# Side-chain swaps in a minibinder against a Rhizobiaceae DUF2218 protein

The target, a DUF2218 domain-containing protein from Rhizobiaceae: MYKHIAEAFVAVAHAQRVTENICARVQDFCQSTVSVDPDRLLDFGDGRVIIRPVDEGLLVHVSAEHLVIFYGIRALLEGSLIKYLPRAEGAIEWLPADRAPFRAINRHVADDGAGKAKCP

The starting binder, 66 residues long: VILTREQNYRPLEEELRERFLSFFAAAEGLSPGDKLEAFRREAEKNQPIVDAAERKVARDDAALAQ

Predicted complex (target, then binder):
Amino acid sequence: MYKHIAEAFVAVAHAQRVTENICARVQDFCQSTVSVDPDRLLDFGDGRVIIRPVDEGLLVHVSAEHLVIFYGIRALLEGSLIKYLPRAEGAIEWLPADRAPFRAINRHVADDGAGKAKCP
Amino acid sequence: VILTREQNYRPLEEELRERFLSFFAAAEGLSPGDKLEAFRREAEKNQPIVDAAERKVARDDAALAQ
Repeated sequence: MYKHIAEAFVAVAHAQRVTENICARVQDFCQSTVSVDPDRLLDFGDGRVIIRPVDEGLLVHVSAEHLVIFYGIRALLEGSLIKYLPRAEGAIEWLPADRAPFRAINRHVADDGAGKAKCP
Repeated sequence: VILTREQNYRPLEEELRERFLSFFAAAEGLSPGDKLEAFRREAEKNQPIVDAAERKVARDDAALAQ
């Protein structure tokens, strides 16, 4: 069970292409990788990344068993993303998250307008 | 003033970010087969820094509960 969980939204153009490029760059640090459309899953053994490309950018979920791996994986992603960001000094804004991927981020966005009127 | 868990760990996060970014820049030249092991070794090297930070947070939490 992973004790450390964070999520981020990263605003980038061409999110699908960027996801492919990032996965190609970071996969050598991974134990394995899997695509579960639309998501890319990167398994580090004691940590995991899920990347979901959306129209406005990337939703990123990081979880890890140990704090050192947790921060290491986040740094790997930040380093791989730096050339797609308009500001080199800008760190990715990581938010605490649940084990269920993208629940907190999706709840916020859905409340604002991406969620349609409920069916009843 | 009470700090959140994220604020208590910010100094650790910033230090490890710098160390790991430097590591990944240096690791770019490794063969693909070596990169995972090198990452795990870098994590082991950084573990004492994490251990020290976790002890500090545990002390601060215990003091706050008093």

The binder laid two helices across a largely nonpolar site. One side comprised the target's Asp28, Phe29 and Gln31, with Phe44 nearby. The other was a helical stretch running from Leu67 through Val68, Tyr71, Gly72 and Leu76, with charged Arg74 and Glu78 alongside.

All structures and binding effects here were computed by a model, and none was measured. Each mutant carried its swaps on the baseline, the best binder up to that point.

## p.Val1Ser

Val1, in the binder's N-terminal loop, had no lasting contact with the target. The p.Val1Ser mutant's predicted interaction was stronger than the starting design's, making it the baseline. Serine stayed clear of the target too. A polar residue may suit an exposed terminus, but the contacts did not explain the gain.

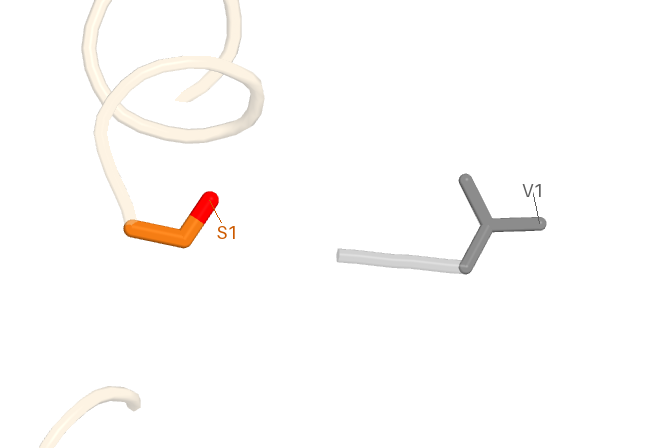
p.Val1Ser, with the old binder overlaid on the new pose, the old side chain gray, the new one orange and no target residue (otherwise blue) near enough to draw. Dashes in these pictures mark polar contacts in a single prediction; the discussion ignores those that don't recur across predictions.

## p.Phe20Gln + p.Pro32Phe

Phe20, in the binder's first helix, rested on the target's Val68 and Gly72, while Pro32, in the second, touched its Asp28. The pair was a probable impairment and was dropped. Phe32 still met Asp28, but Gln20 only grazed the target. A polar amide plausibly covered that greasy patch poorly, though either swap could have been responsible.

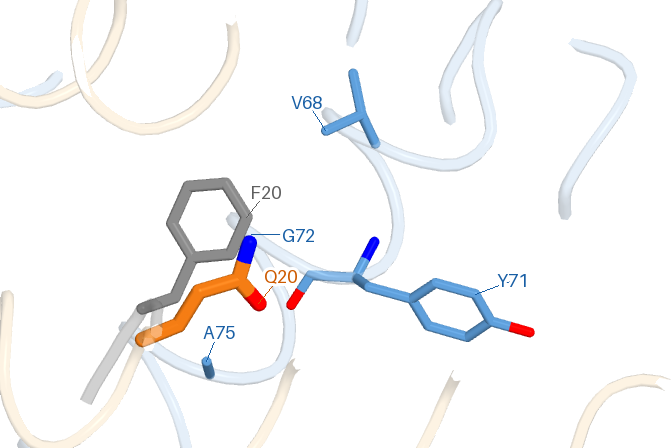
p.Phe20Gln beside the target's Val68, Tyr71, Gly72 and Ala75.

## p.Leu36Phe

The binder's Leu36, in the second helix, touched the target's Phe29, Cys30 and Gln31 and formed a backbone hydrogen bond with its Asp28. After the swap, predicted affinity was about level with the baseline, which stayed. Phe36 kept everything except the Phe29 contact, which the binder's Phe39 picked up, perhaps compensating.

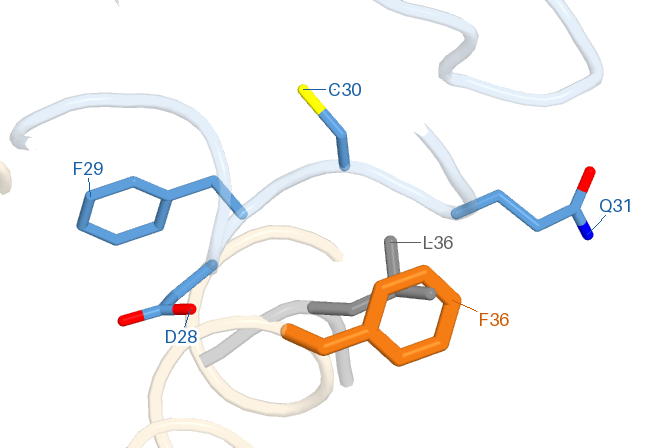
p.Leu36Phe with the target's Asp28, Phe29, Cys30 and Gln31.

## p.Phe39Glu + p.Glu54Lys

In the binder's second helix, Phe39 nestled among the target's Phe44, Gly72, Ile73 and Leu76, and Glu54 touched its Leu67. The modelled interaction weakened drastically, and the mutant was discarded. It could not be placed reliably on the target. Burying a carboxylate among nonpolar residues is costly, making Glu39 the likelier cause, but neither swap was tested alone.

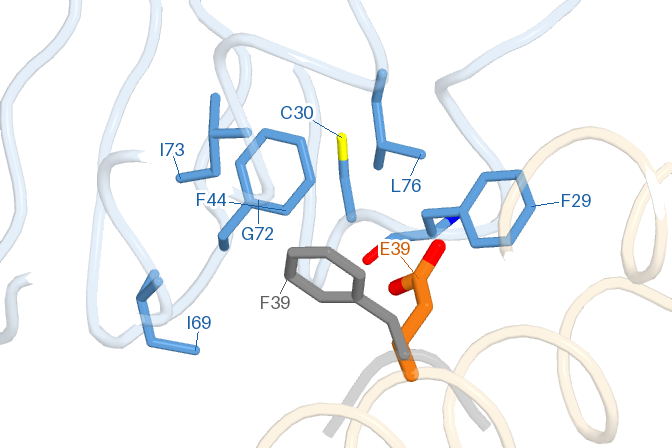
p.Phe39Glu overlaid on the earlier pose, among target residues including Phe44, Gly72, Ile73 and Leu76.

## p.Leu21Ile

Leu21, in the binder's first helix, only brushed the target's Ala75 and Gly79. The swap was a probable wash and was not kept. Ile21 still skimmed Ala75, suggesting that so light a contact was indifferent to where the side chain branched.

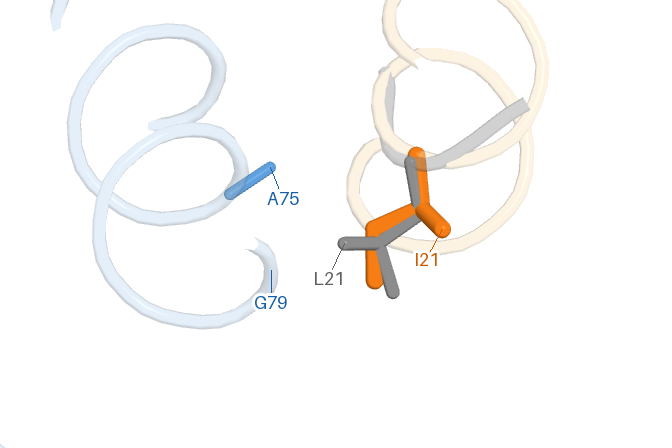
p.Leu21Ile near the target's Ala75 and Gly79.

## p.Lys35Glu + p.Glu54Gly

The binder's Lys35, in the second helix, lay against the target's Asp28 and Phe29, and Glu54 met its Leu67. Predicted affinity fell below the baseline, so both swaps were left behind. Glu35 brought a negative charge close to Asp28, while Gly54 lost touch with the target. Charge repulsion and glycine's poor helix propensity could each have contributed.

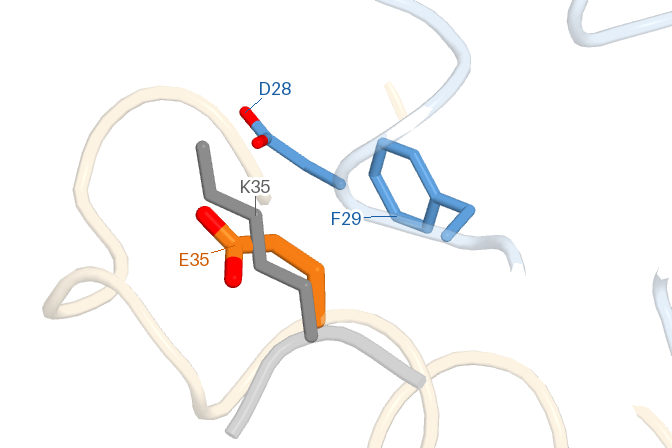
p.Lys35Glu beside the target's Asp28 and Phe29.

## p.Pro11Leu + p.Glu15His

Pro11 and Glu15 sat in the binder's first helix, neither consistently touching the target. The predicted interaction gained strength, and this mutant became the baseline.

The new residues also stayed off the target. Elsewhere, the binder's Phe20 reached the target's Tyr71, and its Leu21 and Phe24 met Ala75, while Phe23 lost contacts. Removing a proline may have steadied the helix, though the credit belonged to the pair.

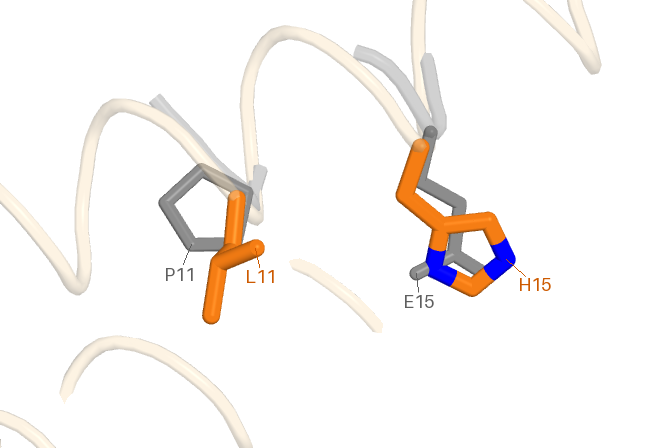
p.Pro11Leu + p.Glu15His, with no target residue near enough to draw.

## p.Glu13Met

Glu13, in the binder's first helix, leaned on the target's Tyr71 and formed a salt bridge with its Arg74. Methionine proved a probable wash, leaving the baseline unchanged. It kept the Tyr71 contact without the bridge, so the charge pair may have been worth little, or nonpolar contact made up for it.

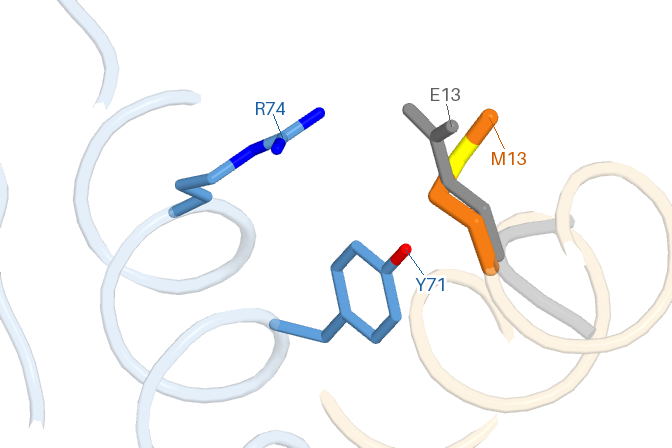
p.Glu13Met with the target's Tyr71 and Arg74.

## p.Asn46Ile

Asn46, in the binder's second helix, hardly reached the target's Val68. With isoleucine, expected affinity roughly matched the baseline, and the swap was set aside. Ile46 did settle against Val68, a sensible nonpolar pairing, but the binder's Ala43 and Val50 already touched that residue, perhaps leaving little to gain.

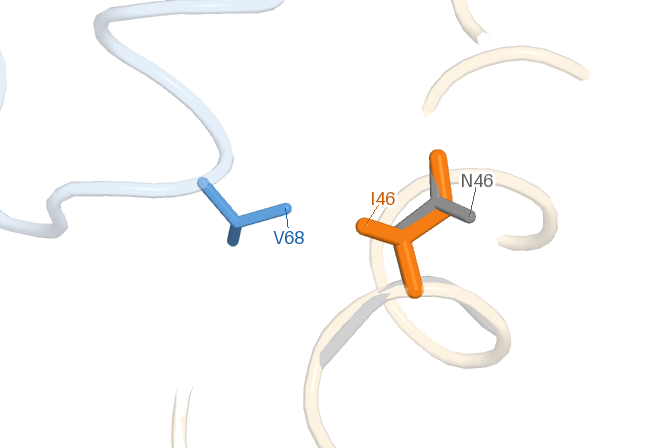
p.Asn46Ile beside the target's Val68.

## p.Ala27Pro

Ala27, late in the binder's first helix, touched the target's Phe29. The proline mutant's modelled interaction was weaker than the baseline's, and it was rejected. Pro27 left the target, the binder's Glu28 lost its salt bridge to the target's Arg25, and the backbone bond from binder position 36 disappeared. Proline, which cannot donate a helical hydrogen bond, probably distorted this end of the binder.

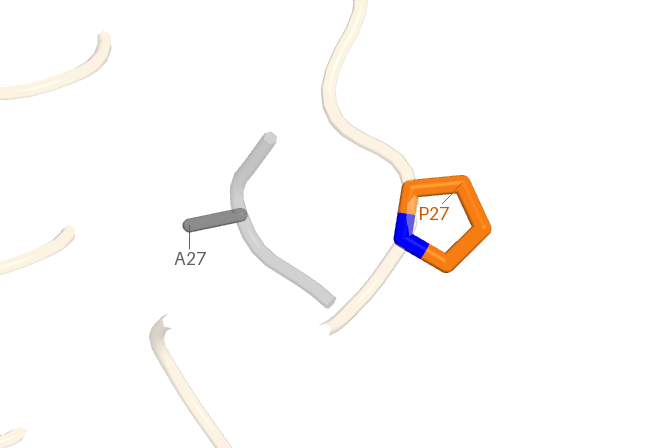
p.Ala27Pro, with the old binder overlaid on the new pose and no target residue near enough to draw.

## p.Leu12Lys

The binder's Leu12, in the first helix, lightly touched the target's Leu67 and Tyr71. The swap was a probable impairment and went no further. Lys12 made no lasting contact, and the binder's Tyr9 also let go of Leu67. A charge may have suited this nonpolar edge poorly.

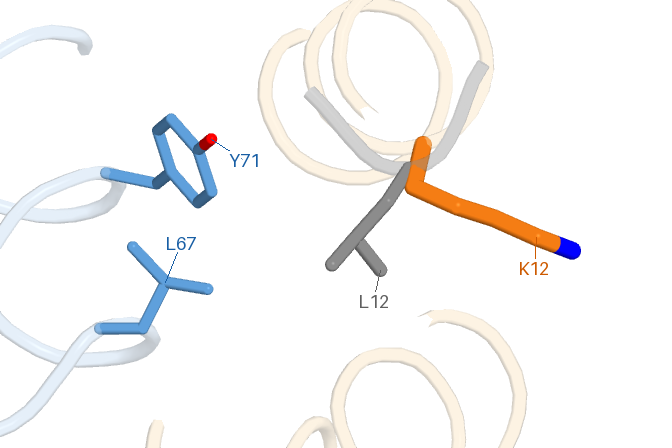
p.Leu12Lys near the target's Leu67 and Tyr71.

## p.Leu36Arg + p.Ala43Met

The binder's Leu36 touched the target's Phe29 and Gln31 and bonded to the backbone of its Asp28, while Ala43, farther along the second helix, met its Val68. Predicted affinity stayed about even, so the baseline stood.

Arg36 retained only Phe29, but Met43 extended to the target's Ile69, and the binder's Lys35 formed a salt bridge with Asp28. Gains may have offset losses, and the backbone bond appeared dispensable here.

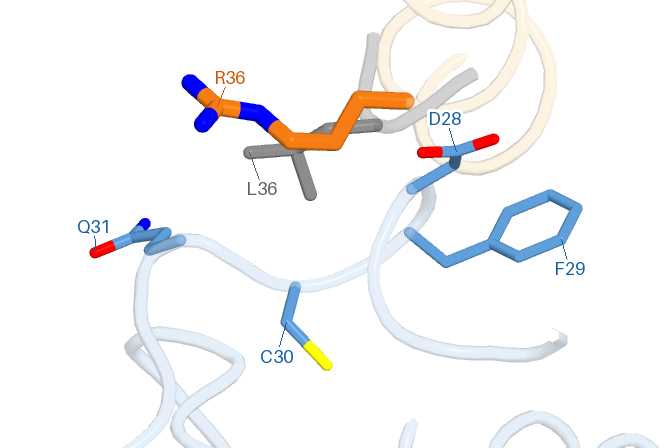
p.Leu36Arg with the target's Asp28, Phe29, Cys30 and Gln31.

## p.Lys35Ile

This swap replaced the binder's Lys35, next to the target's Asp28 and Phe29, on its own. The computed interaction lost strength, and lysine stayed. Ile35 touched both residues, but the neighboring backbone bond to Asp28 vanished. Nonpolar contact apparently could not replace a flexible, positive side chain beside an aspartate.

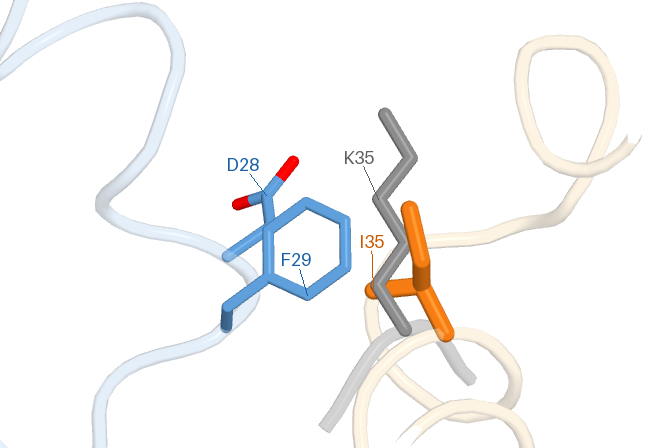
p.Lys35Ile beside the target's Asp28 and Phe29.

## p.Glu54Tyr

The binder's Glu54 now only skimmed the target's Leu67. Tyrosine there was a probable wash and was not adopted. The ring made fuller contact with Leu67, but contacts along the binder's first helix reshuffled, including the loss of Phe20's reach to the target's Tyr71, possibly cancelling any benefit.

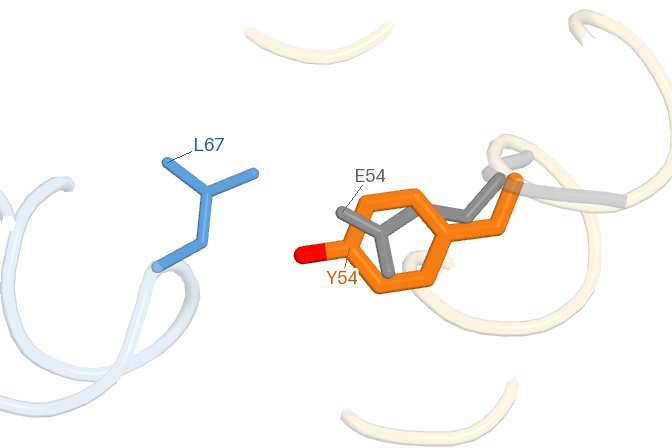
p.Glu54Tyr next to the target's Leu67.

## p.Leu16Ile + p.Lys35Ile

Leu16, in the binder's first helix, lay on the target's Tyr71, and Lys35 on its Asp28 and Phe29. Predicted affinity dropped against the baseline, and the pair was abandoned. Both isoleucines kept those partners, yet the backbone bond to Asp28 went again. Since p.Lys35Ile had fared worse alone, it could account for this result, leaving Ile16's effect unknown.

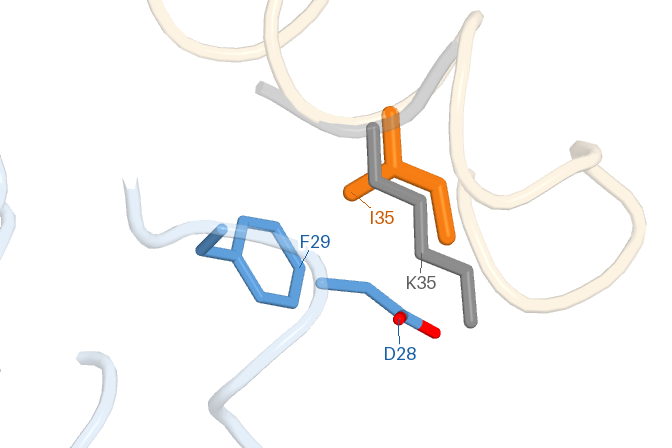
p.Lys35Ile in the double mutant, with the target's Asp28 and Phe29.

## p.Lys35Arg

The binder's Lys35, against the target's Asp28 and Phe29, was next exchanged for arginine. The modelled interaction held roughly its strength, and the baseline remained. Arg35 kept both contacts and formed a salt bridge with Asp28. Set beside the glutamate and isoleucine mutants, this suggested that positive charge mattered more than which residue supplied it.

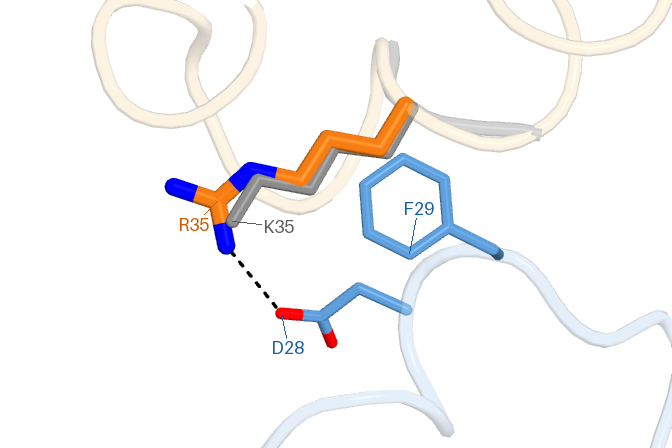
p.Lys35Arg with the target's Asp28 and Phe29.

## p.Phe39Leu + p.Glu54Phe

The binder's Phe39 sat against the target's Phe44, Gly72 and Ile73, and Glu54 brushed its Leu67. Together the swaps were a probable wash, and neither was retained. Leu39 kept Phe44 and otherwise shifted to the target's Phe29, Ile69 and Leu76, while Phe54 rested on Leu67. The pocket seemed to accept another nonpolar shape, unless Phe54 was masking a cost.

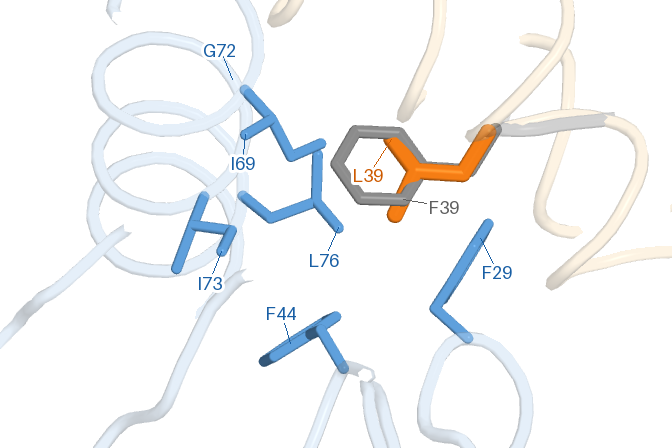
p.Phe39Leu in the double mutant, among the target's Phe29, Phe44, Ile69, Gly72, Ile73 and Leu76.

## p.Phe39Leu

Here only the binder's Phe39 changed, in its pocket by the target's Phe44, Gly72 and Ile73. Expected affinity was on par with the baseline, which was kept. Leu39 found the same partners as before, so it needed no help from Phe54. The pocket appeared to need nonpolar bulk, aromatic or otherwise.

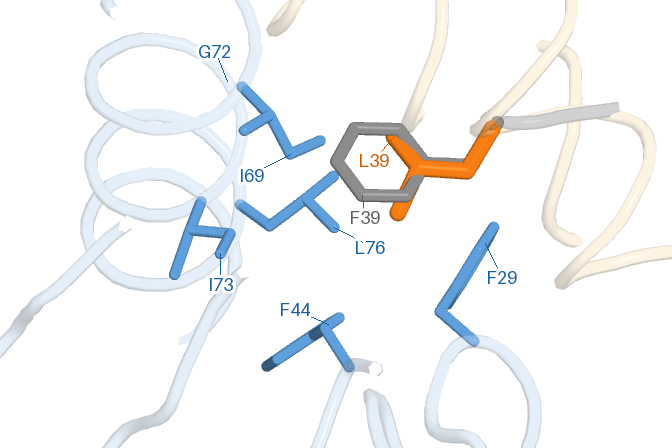
p.Phe39Leu alone, among the target's Phe29, Phe44, Ile69, Gly72, Ile73 and Leu76.

## p.Phe20Ser

The binder's Phe20 spanned the target's Val68, Tyr71 and Gly72. With serine, the predicted interaction weakened, and the swap was discarded. Ser20 made only glancing contact with the target's Gly72 and Ala75. Glycine leaves a hollow on a helix surface that a ring can fill, and, like glutamine earlier, serine probably left it poorly covered.

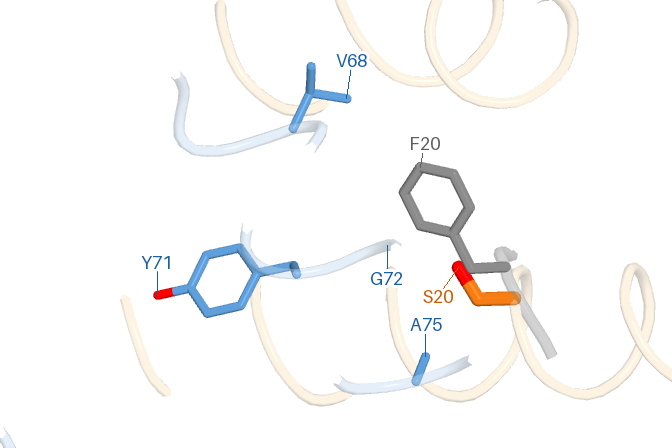
p.Phe20Ser near the target's Val68, Tyr71, Gly72 and Ala75.

## The final design and what the target favors

The best design carried p.Val1Ser + p.Pro11Leu + p.Glu15His. Its predicted binding was far better than the start's, with a confidently modelled interface, although none of the new residues steadily touched the target.

The final binder: SILTREQNYRLLEEHLRERFLSFFAAAEGLSPGDKLEAFRREAEKNQPIVDAAERKVARDDAALAQ

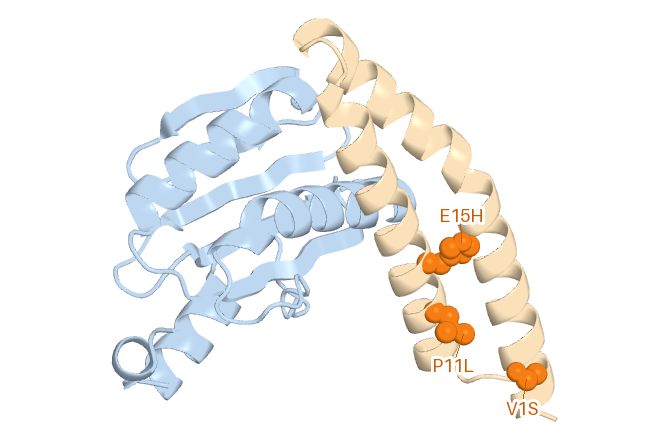
The final complex, with the target pale blue, the binder pale orange and the changed side chains as orange spheres.

The predictions favored a nonpolar core with a well-placed charge beside it. Binder position 20 did best with phenylalanine over the target's Val68, Tyr71 and Gly72. Position 39 took phenylalanine or leucine near the target's Phe44, and position 35 wanted lysine or arginine beside its Asp28. The binder's Phe24, against the target's Phe29, Ala75 and Leu76, and its Arg17, paired with the target's Glu78, also lined the interface but went untested.

Binder positions 13, 21 and 36 tolerated the swaps tried, and extra nonpolar contact at 46 or 54 brought no clear benefit. The predictions argued against polar residues at 20, lysine at 12, proline at 27, losing the positive charge at 35 and, less directly, an acid at 39. They favored preserving those anchors while refining the binder away from the contact surface.